# Fitting a minibinder to a DjlA-type domain

A protein surface that mixes charges, greasy side chains and exposed backbone poses a chemical problem: every group a binder buries gives up its water and needs something suitable in return. Our surface belonged to a bacterial protein containing the N-terminal domain of the co-chaperone DjlA, and our binder was a helical miniprotein of 68 residues.

The target sequence: MDIGLNGFSAAQQRALLELLVLAMYADGHLTTIEDEQLQKLLTAFGHTEEFDRQREFDAAVTRMRPFAQSIQKAKEQALLLADAFTTRSQQKQVYGAVQQMMTSDQHVSSWESTLLSELGLKFRM

The starting binder: MESQKEILARLKRFLKFIEFLADSDEKRERYEELKEILKKNKYISEEEAEEIYEFIEDVEKSYREKKR

Predicted starting complex, target first:
């Protein structure tokens, strides 16, 4: 993951991870490429040990489970999480991370296009 | 090549994520992919993989009962 993540608070880091988990929920797949991107993200947030990265991933999935009742609910929660990112720079980095995650397998579903489009509208991109 | 511990950690994350998904044929396919990865990684001991195998077996049993 090539995004610059300096300046994200712990709460913003958690929100970004949760947003990405919900994005992958609607895609229905966690690939090796996507997992590697998440591990790089968690390392960039300072989780240099495998155990810590595992704990953070597991916690994020558990926290998002109530919103995994439908694709629509997952999308609604993802857009609410996006409210945590208040500067243009942060919003640009978040949008880029979601875009990179969704296009890493070279196929973009109509749902992925819809989430990116709605996120872009929220961030005025 | 990834270390045995790194491969096992990735498989545990895949399992955690699969539990997150709604029941579907796609979810079933993800379980089959996980089983194939475990078979190909002969260096992972059954003790280290026990949690993953037990969960897969439980989900497969539940899935078969639903498809009847």
């Amino acid at each position: 993951m090539d995004i610059g993540l300096n300046g994200f608070s712990a709460a913003q880091q958690r929100a970004l991870l949760e947003l990405l988990v919900l994005a992958m929920y609607a895609d229905g797949h966690l690939t090796t490429i996507e997992d590697e991107q998440l591990q790089k993200l968690l390392t960039a947030f300072g989780h240099t040990e495998e155990f810590d990265r595992q704990r953070e991933f597991d916690a994020a999935v558990t926290r998002m489970r109530p919103f995994a009742q439908s694709i629509q609910k997952a999308k609604e929660q993802a857009l609410l999480l996006a409210d945590a990112f208040t500067t243009r720079s942060q919003q640009k980095q978040v949008y880029g991370a979601v875009q990179q995650m969704m296009t890493s397998d070279q196929h973009v579903s109509s749902w992925e296009s819809t989430l990116l489009s709605e996120l872009g509208l929220k961030f005025r991109m | 090549m990834e270390s045995q511990k790194e491969i096992l950690a990735r498989l545990k994350r895949f399992l955690k994520f699969i539990e997150f998904l709604a029941d579907s044929d796609e979810k079933r396919e993800r379980y089959e992919e996980l089983k194939e990865i475990l078979k190909k990684n002969k260096y992972i001991s059954e003790e280290e993989a026990e949690e993953i195998y037990e969960f897969i077996e439980d989900v497969e049993k539940s899935y078969r009962e639903k498809k009847r």

Every structure and binding outcome here was predicted by computer, not measured. Each candidate was made from, and compared with, the best design so far, which we will call the baseline.

## 1. R10E and F14M

Given R10E and F14M, the model expected greatly diminished binding. On the binder's first helix, R10 had formed salt bridges with target D35 and E36, while F14 lay against target L30, T31 and D35. The candidate had no reliable placement. A glutamate facing two acids was a plausible culprit, but the mutations came together, so we could not divide the blame.

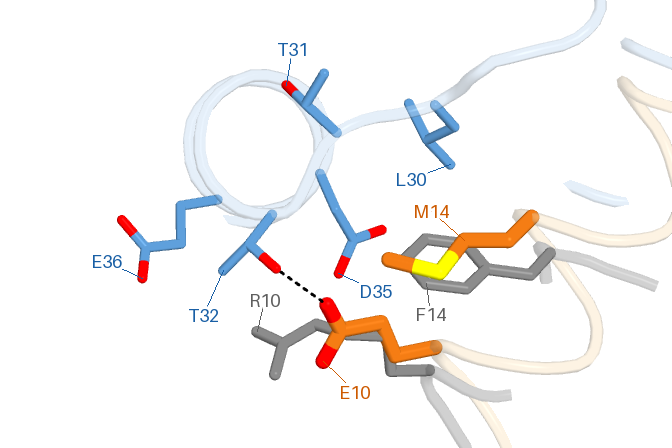
R10E and F14M beside target L30, T31, T32, D35 and E36, with old side chains gray, new ones orange and target residues blue. Throughout, dashed lines are the polar contacts of just the one model drawn; a bond that most other predictions lack is treated as absent in the text.

## 2. F14R

Introducing F14R alone brought a decline in predicted binding. The model could not settle on a complex. Arginine might seem a natural partner for target D35, but a flexible, charged chain was probably a poor substitute for the ring covering target L30 and T31.

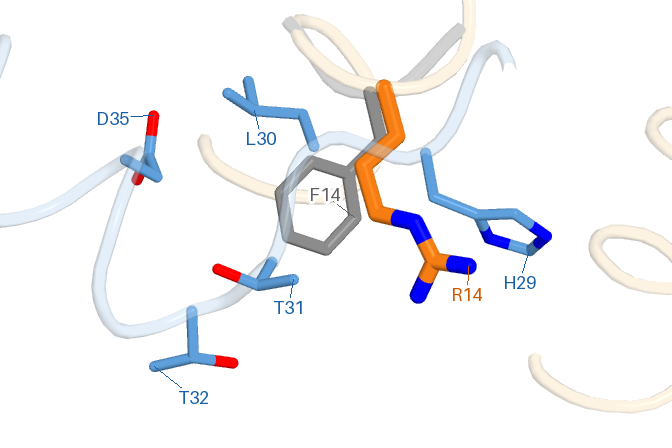
F14R near target H29, L30, T31, T32 and D35.

## 3. R13D

Following R13D, the binder was predicted to bind far more weakly. Binder R13, also on the first helix, had bridged target D35 and E50, hydrogen-bonded to Q54 and rested against Q39 and F57. Aspartate left no dependable pose, presumably because it was both short and negative between two acids.

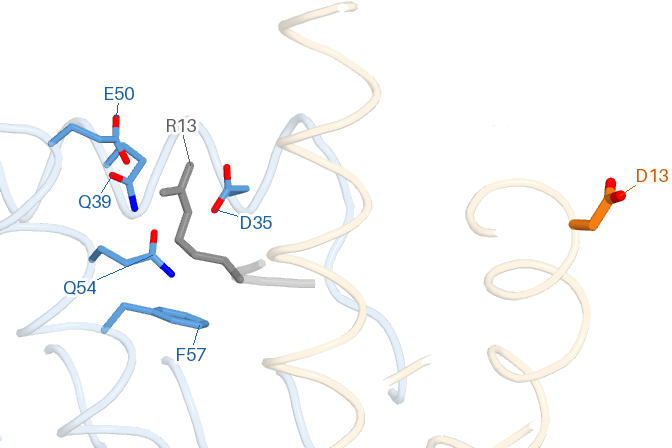
R13D laid onto the earlier design's pose, with target D35, Q39, E50, Q54 and F57.

## 4. R13E

The computed affinity of the R13E variant came out far behind the baseline. Again the docking was uncertain. Glutamate reaches one carbon farther than aspartate, yet that rescued nothing, suggesting that the site between target D35 and E50 needed arginine's positive charge, its full reach, or both.

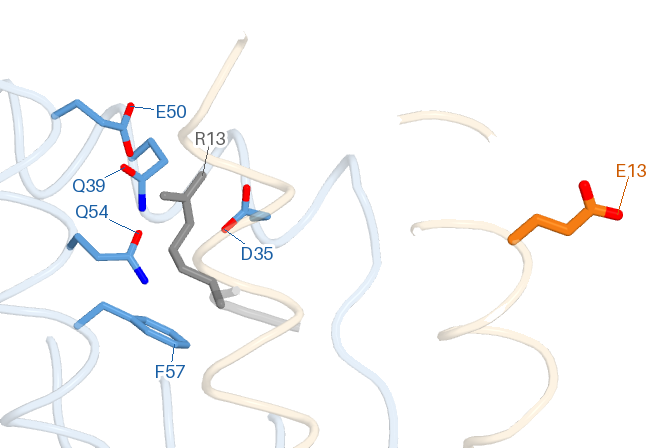
R13E laid onto the earlier design's pose, with target D35, Q39, E50, Q54 and F57.

## 5. F14H

F14H yielded a binder expected to grip the target far less firmly. No convincing complex emerged. Histidine kept a flat aromatic ring, but a smaller, more polar one, so aromaticity alone apparently did not satisfy the patch around target L30. The starting design remained our baseline.

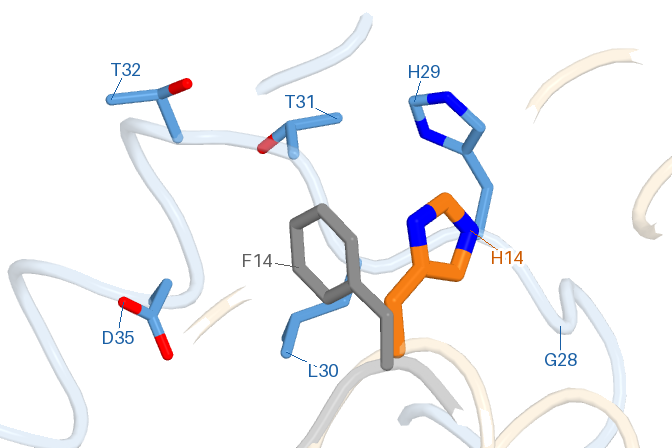
F14H near target G28, H29, L30, T31, T32 and D35.

## 6. F20Y

Given F20Y, the model expected improved binding. From the loop after the binder's first helix, F20 had touched target V21, Y25, V61, M64, R65 and A68. Tyrosine retained Y25, V61 and R65 and added a hydrogen bond, involving backbone, with target Q69. Binder F17 also gained a backbone hydrogen bond with target Y25, and binder A22 met target Q69.

The added hydroxyl perhaps favored a slightly different seating, trading some greasy contact for polar bonds. We carried F20Y forward.

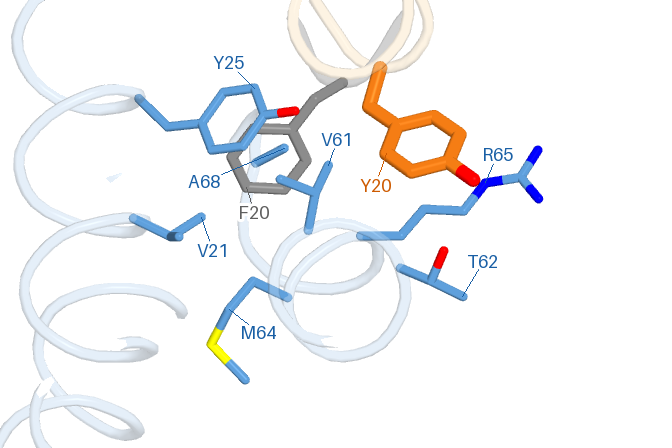
F20Y among target V21, Y25, V61, T62, M64, R65 and A68.

## 7. A22L

Introducing A22L brought a large improvement in predicted binding. In the binder's loop, alanine had touched target Q69, yet leucine made no lasting contact with the target. The gains lay elsewhere: E60, on the binder's third helix, now hydrogen-bonded to target H29 and the backbone of L30. Meanwhile binder Y20 left target Y25, and binder L21 left target G28.

Leucine may have helped position the binder's own helices, though the contacts did not establish how. A22L joined the baseline.

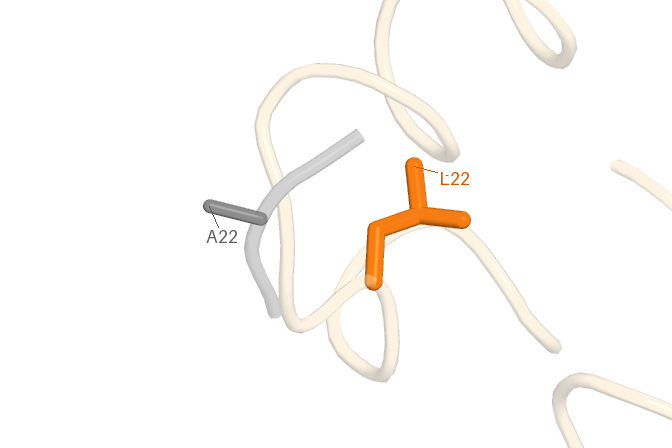
A22L, with the old binder laid onto the new pose and no target residue close enough to draw.

## 8. L21S

Following L21S, the binder was predicted to bind more weakly. Its loop residue L21 had leaned on target Y25, whereas serine held no steady contact, and binder Y63 lost its hydrogen bond to that same tyrosine's backbone. A small polar residue probably could not supply the nonpolar support this corner needed.

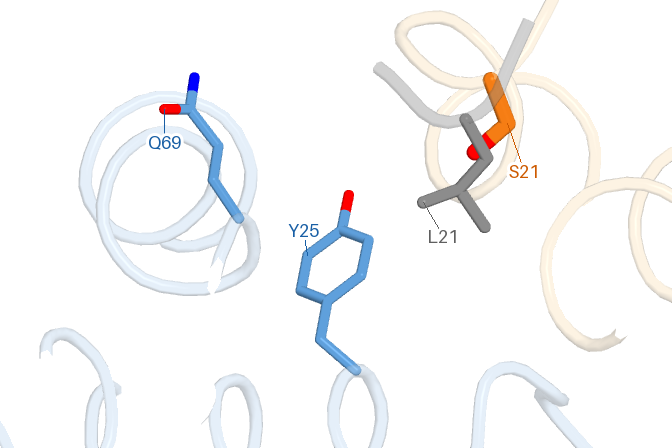
L21S near target Y25 and Q69.

## 9. R13Q and F17V

The computed affinity of the R13Q and F17V variant fell far behind the baseline. Glutamine removed the charge that paired with target D35 and E50. Valine removed a first-helix ring that spanned target M24, Y25, G28, H29 and L30. The model found no trustworthy arrangement, and either loss could have been responsible.

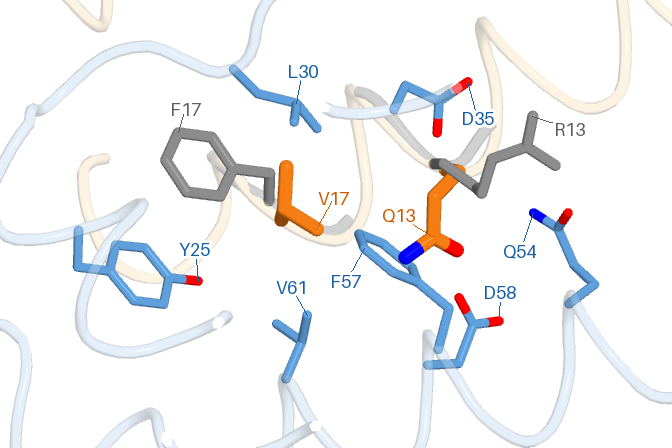
R13Q and F17V laid onto the earlier design's pose, with target Y25, L30, D35, Q54, F57, D58 and V61.

## 10. K5V and K67R

K5V with K67R yielded a binder expected to grip the target more firmly. On the binder's first helix, K5 had only grazed target E50, and valine made no regular contact. On its third helix, R67 preserved lysine's hydrogen bonds to the backbone of target Y25 and A26 and its contact with W111, while also nestling against A26. Binder Y20 gained a hydrogen bond to target T62.

Arginine's broad, flat tip suits backbone carbonyls and aromatic neighbors, but neither mutation was tested alone. Both entered the baseline.

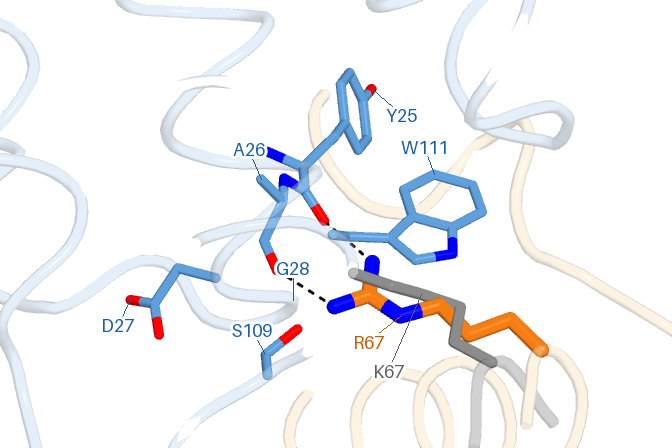
K67R beside target Y25, A26, D27, G28, S109 and W111.

## 11. Y63M and R64K

Given Y63M and R64K, the model expected sharply diminished binding. On the binder's third helix, Y63 had hydrogen-bonded to the backbone of target Y25 and A68, and R64 to that of G28. The replacements merely touched G28, and binder Y20 lost its hold on target V61 and T62. Methionine has no hydroxyl and lysine offers fewer bonding directions than arginine, so both could have contributed.

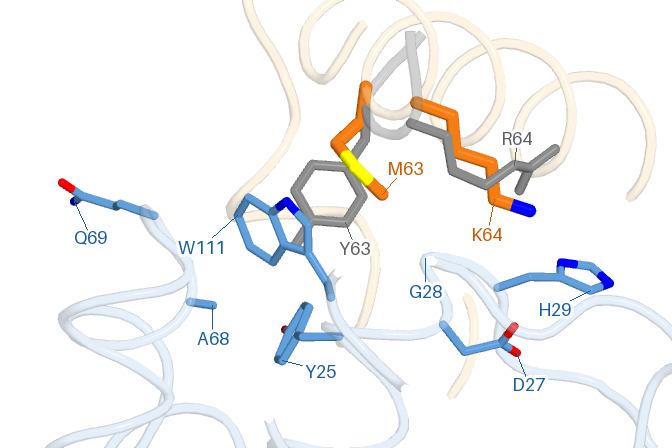
Y63M and R64K near target Y25, D27, G28, H29, A68, Q69 and W111.

## 12. F14Q

Introducing F14Q brought a steep decline in predicted binding. Glutamine still touched target L30 and even hydrogen-bonded to its backbone, but it gave up T31 and D35, and binder R10 lost both salt bridges. The new bond evidently did not repay those losses; the large nonpolar ring may also have helped seat its neighbor.

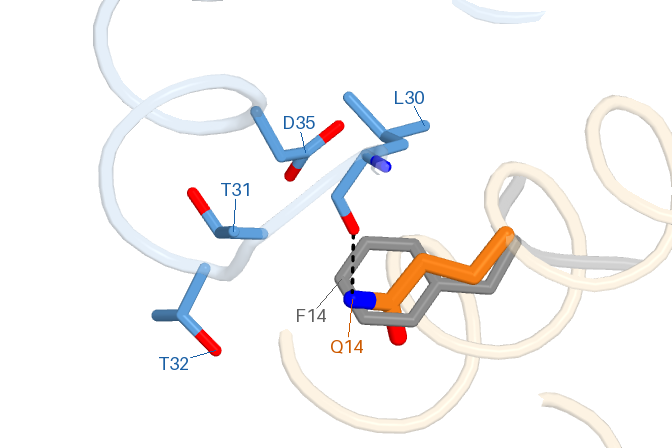
F14Q beside target L30, T31, T32 and D35.

## 13. R10Y

Following R10Y, the binder was predicted to bind more weakly. Where arginine had paired with target D35 and E36, tyrosine only brushed D35, and binder A9 slipped away from target E50. With position 10 changed alone, we could infer that this acidic patch preferred a positive partner to neutral bulk.

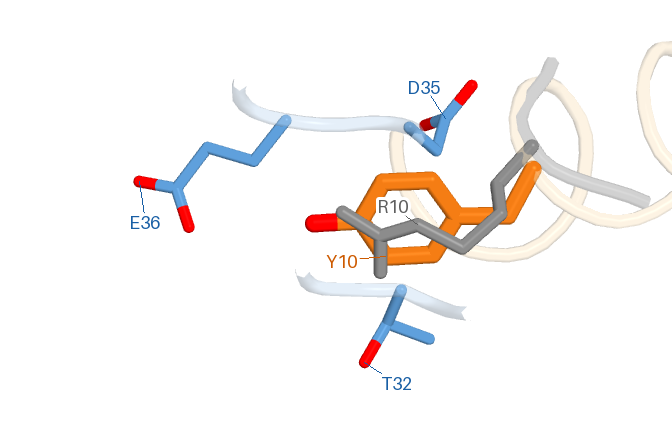
R10Y facing target T32, D35 and E36.

## 14. F17G and R67W

The computed affinity of the F17G and R67W variant came out far behind the baseline. No credible pose remained. Glycine stripped away the ring covering target Y25 and its neighbors and could have loosened the binder's first helix. Tryptophan probably could not reproduce arginine's bonds to the backbone of target Y25 and A26. The two effects could not be separated.

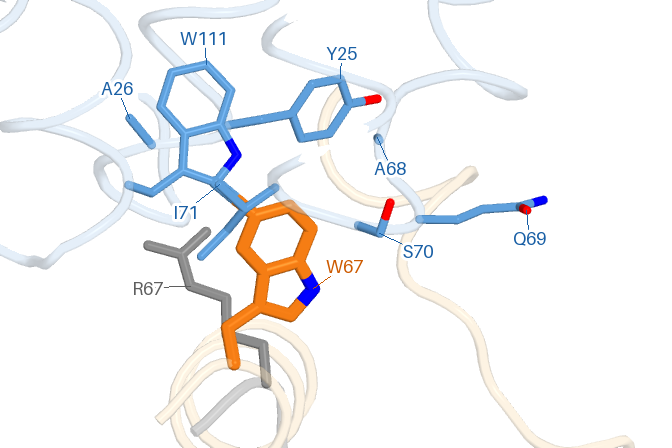
R67W near target Y25, A26, A68, Q69, S70, I71 and W111.

## 15. F14T and E60S

F14T with E60S yielded a binder expected to grip the target much less firmly. Of phenylalanine's partners, threonine kept only target L30. Serine lost glutamate's hydrogen bonds to target H29 and L30, scarcely reaching G28. Binder K16 also let go of target F57 and T62. Both replacements were probably too short, though their shares of the damage remained unknown.

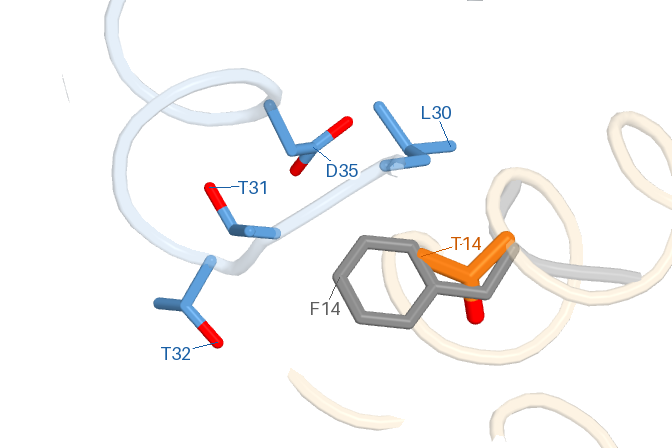
F14T beside target L30, T31, T32 and D35.

## 16. E36N

Given E36N, the model expected essentially unaltered binding. This was the binder's own E36, on its second helix, and neither it nor asparagine made sustained contact with the target. Its charge seemed to matter little, and we kept the baseline.

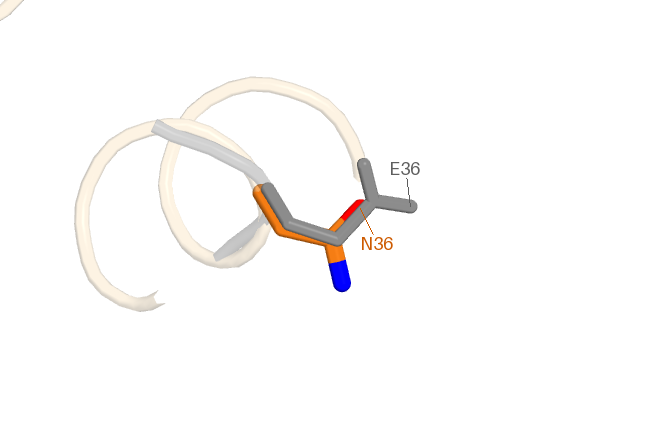
Binder mutation E36N, with no target residue close enough to draw.

## What the target asked for

The best design was candidate 10, carrying K5V, F20Y, A22L and K67R, with predicted binding far stronger than at the start.

Its sequence: MESQVEILARLKRFLKFIEYLLDSDEKRERYEELKEILKKNKYISEEEAEEIYEFIEDVEKSYREKRR

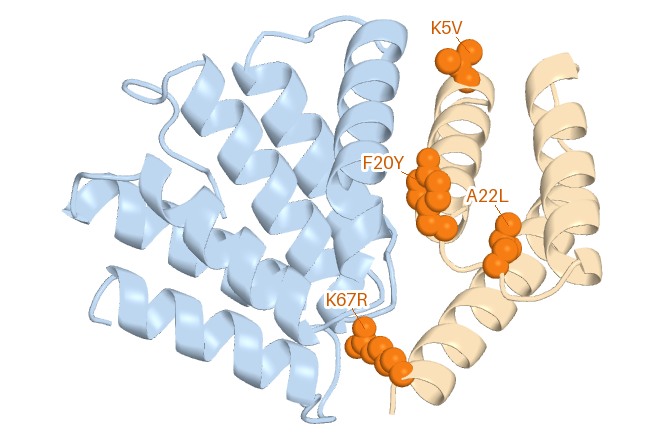
The final complex, with the target pale blue, the binder pale orange and side chains that differ from the start as orange spheres.

The predictions favored arginines at binder positions 10 and 13, facing the target's acidic D35, E36 and E50. Beside them, they favored phenylalanine at 14 over target L30, where every substitute fared worse. Binder F17 covered the target's Y25 loop region, although it was only ever changed alongside another residue. In the binder's loop, the preferences were tyrosine at 20 and leucines at 21 and 22, the last apparently acting indirectly.

On the binder's third helix, E60, Y63, R64 and R67 supplied hydrogen bonds, mostly to target backbone, with paired mutations as the only tests. Overall, the predictions favored keeping those long, hydrogen-bonding side chains, and avoiding acids or neutral residues opposite the acidic patch and small or polar residues against target L30 and Y25.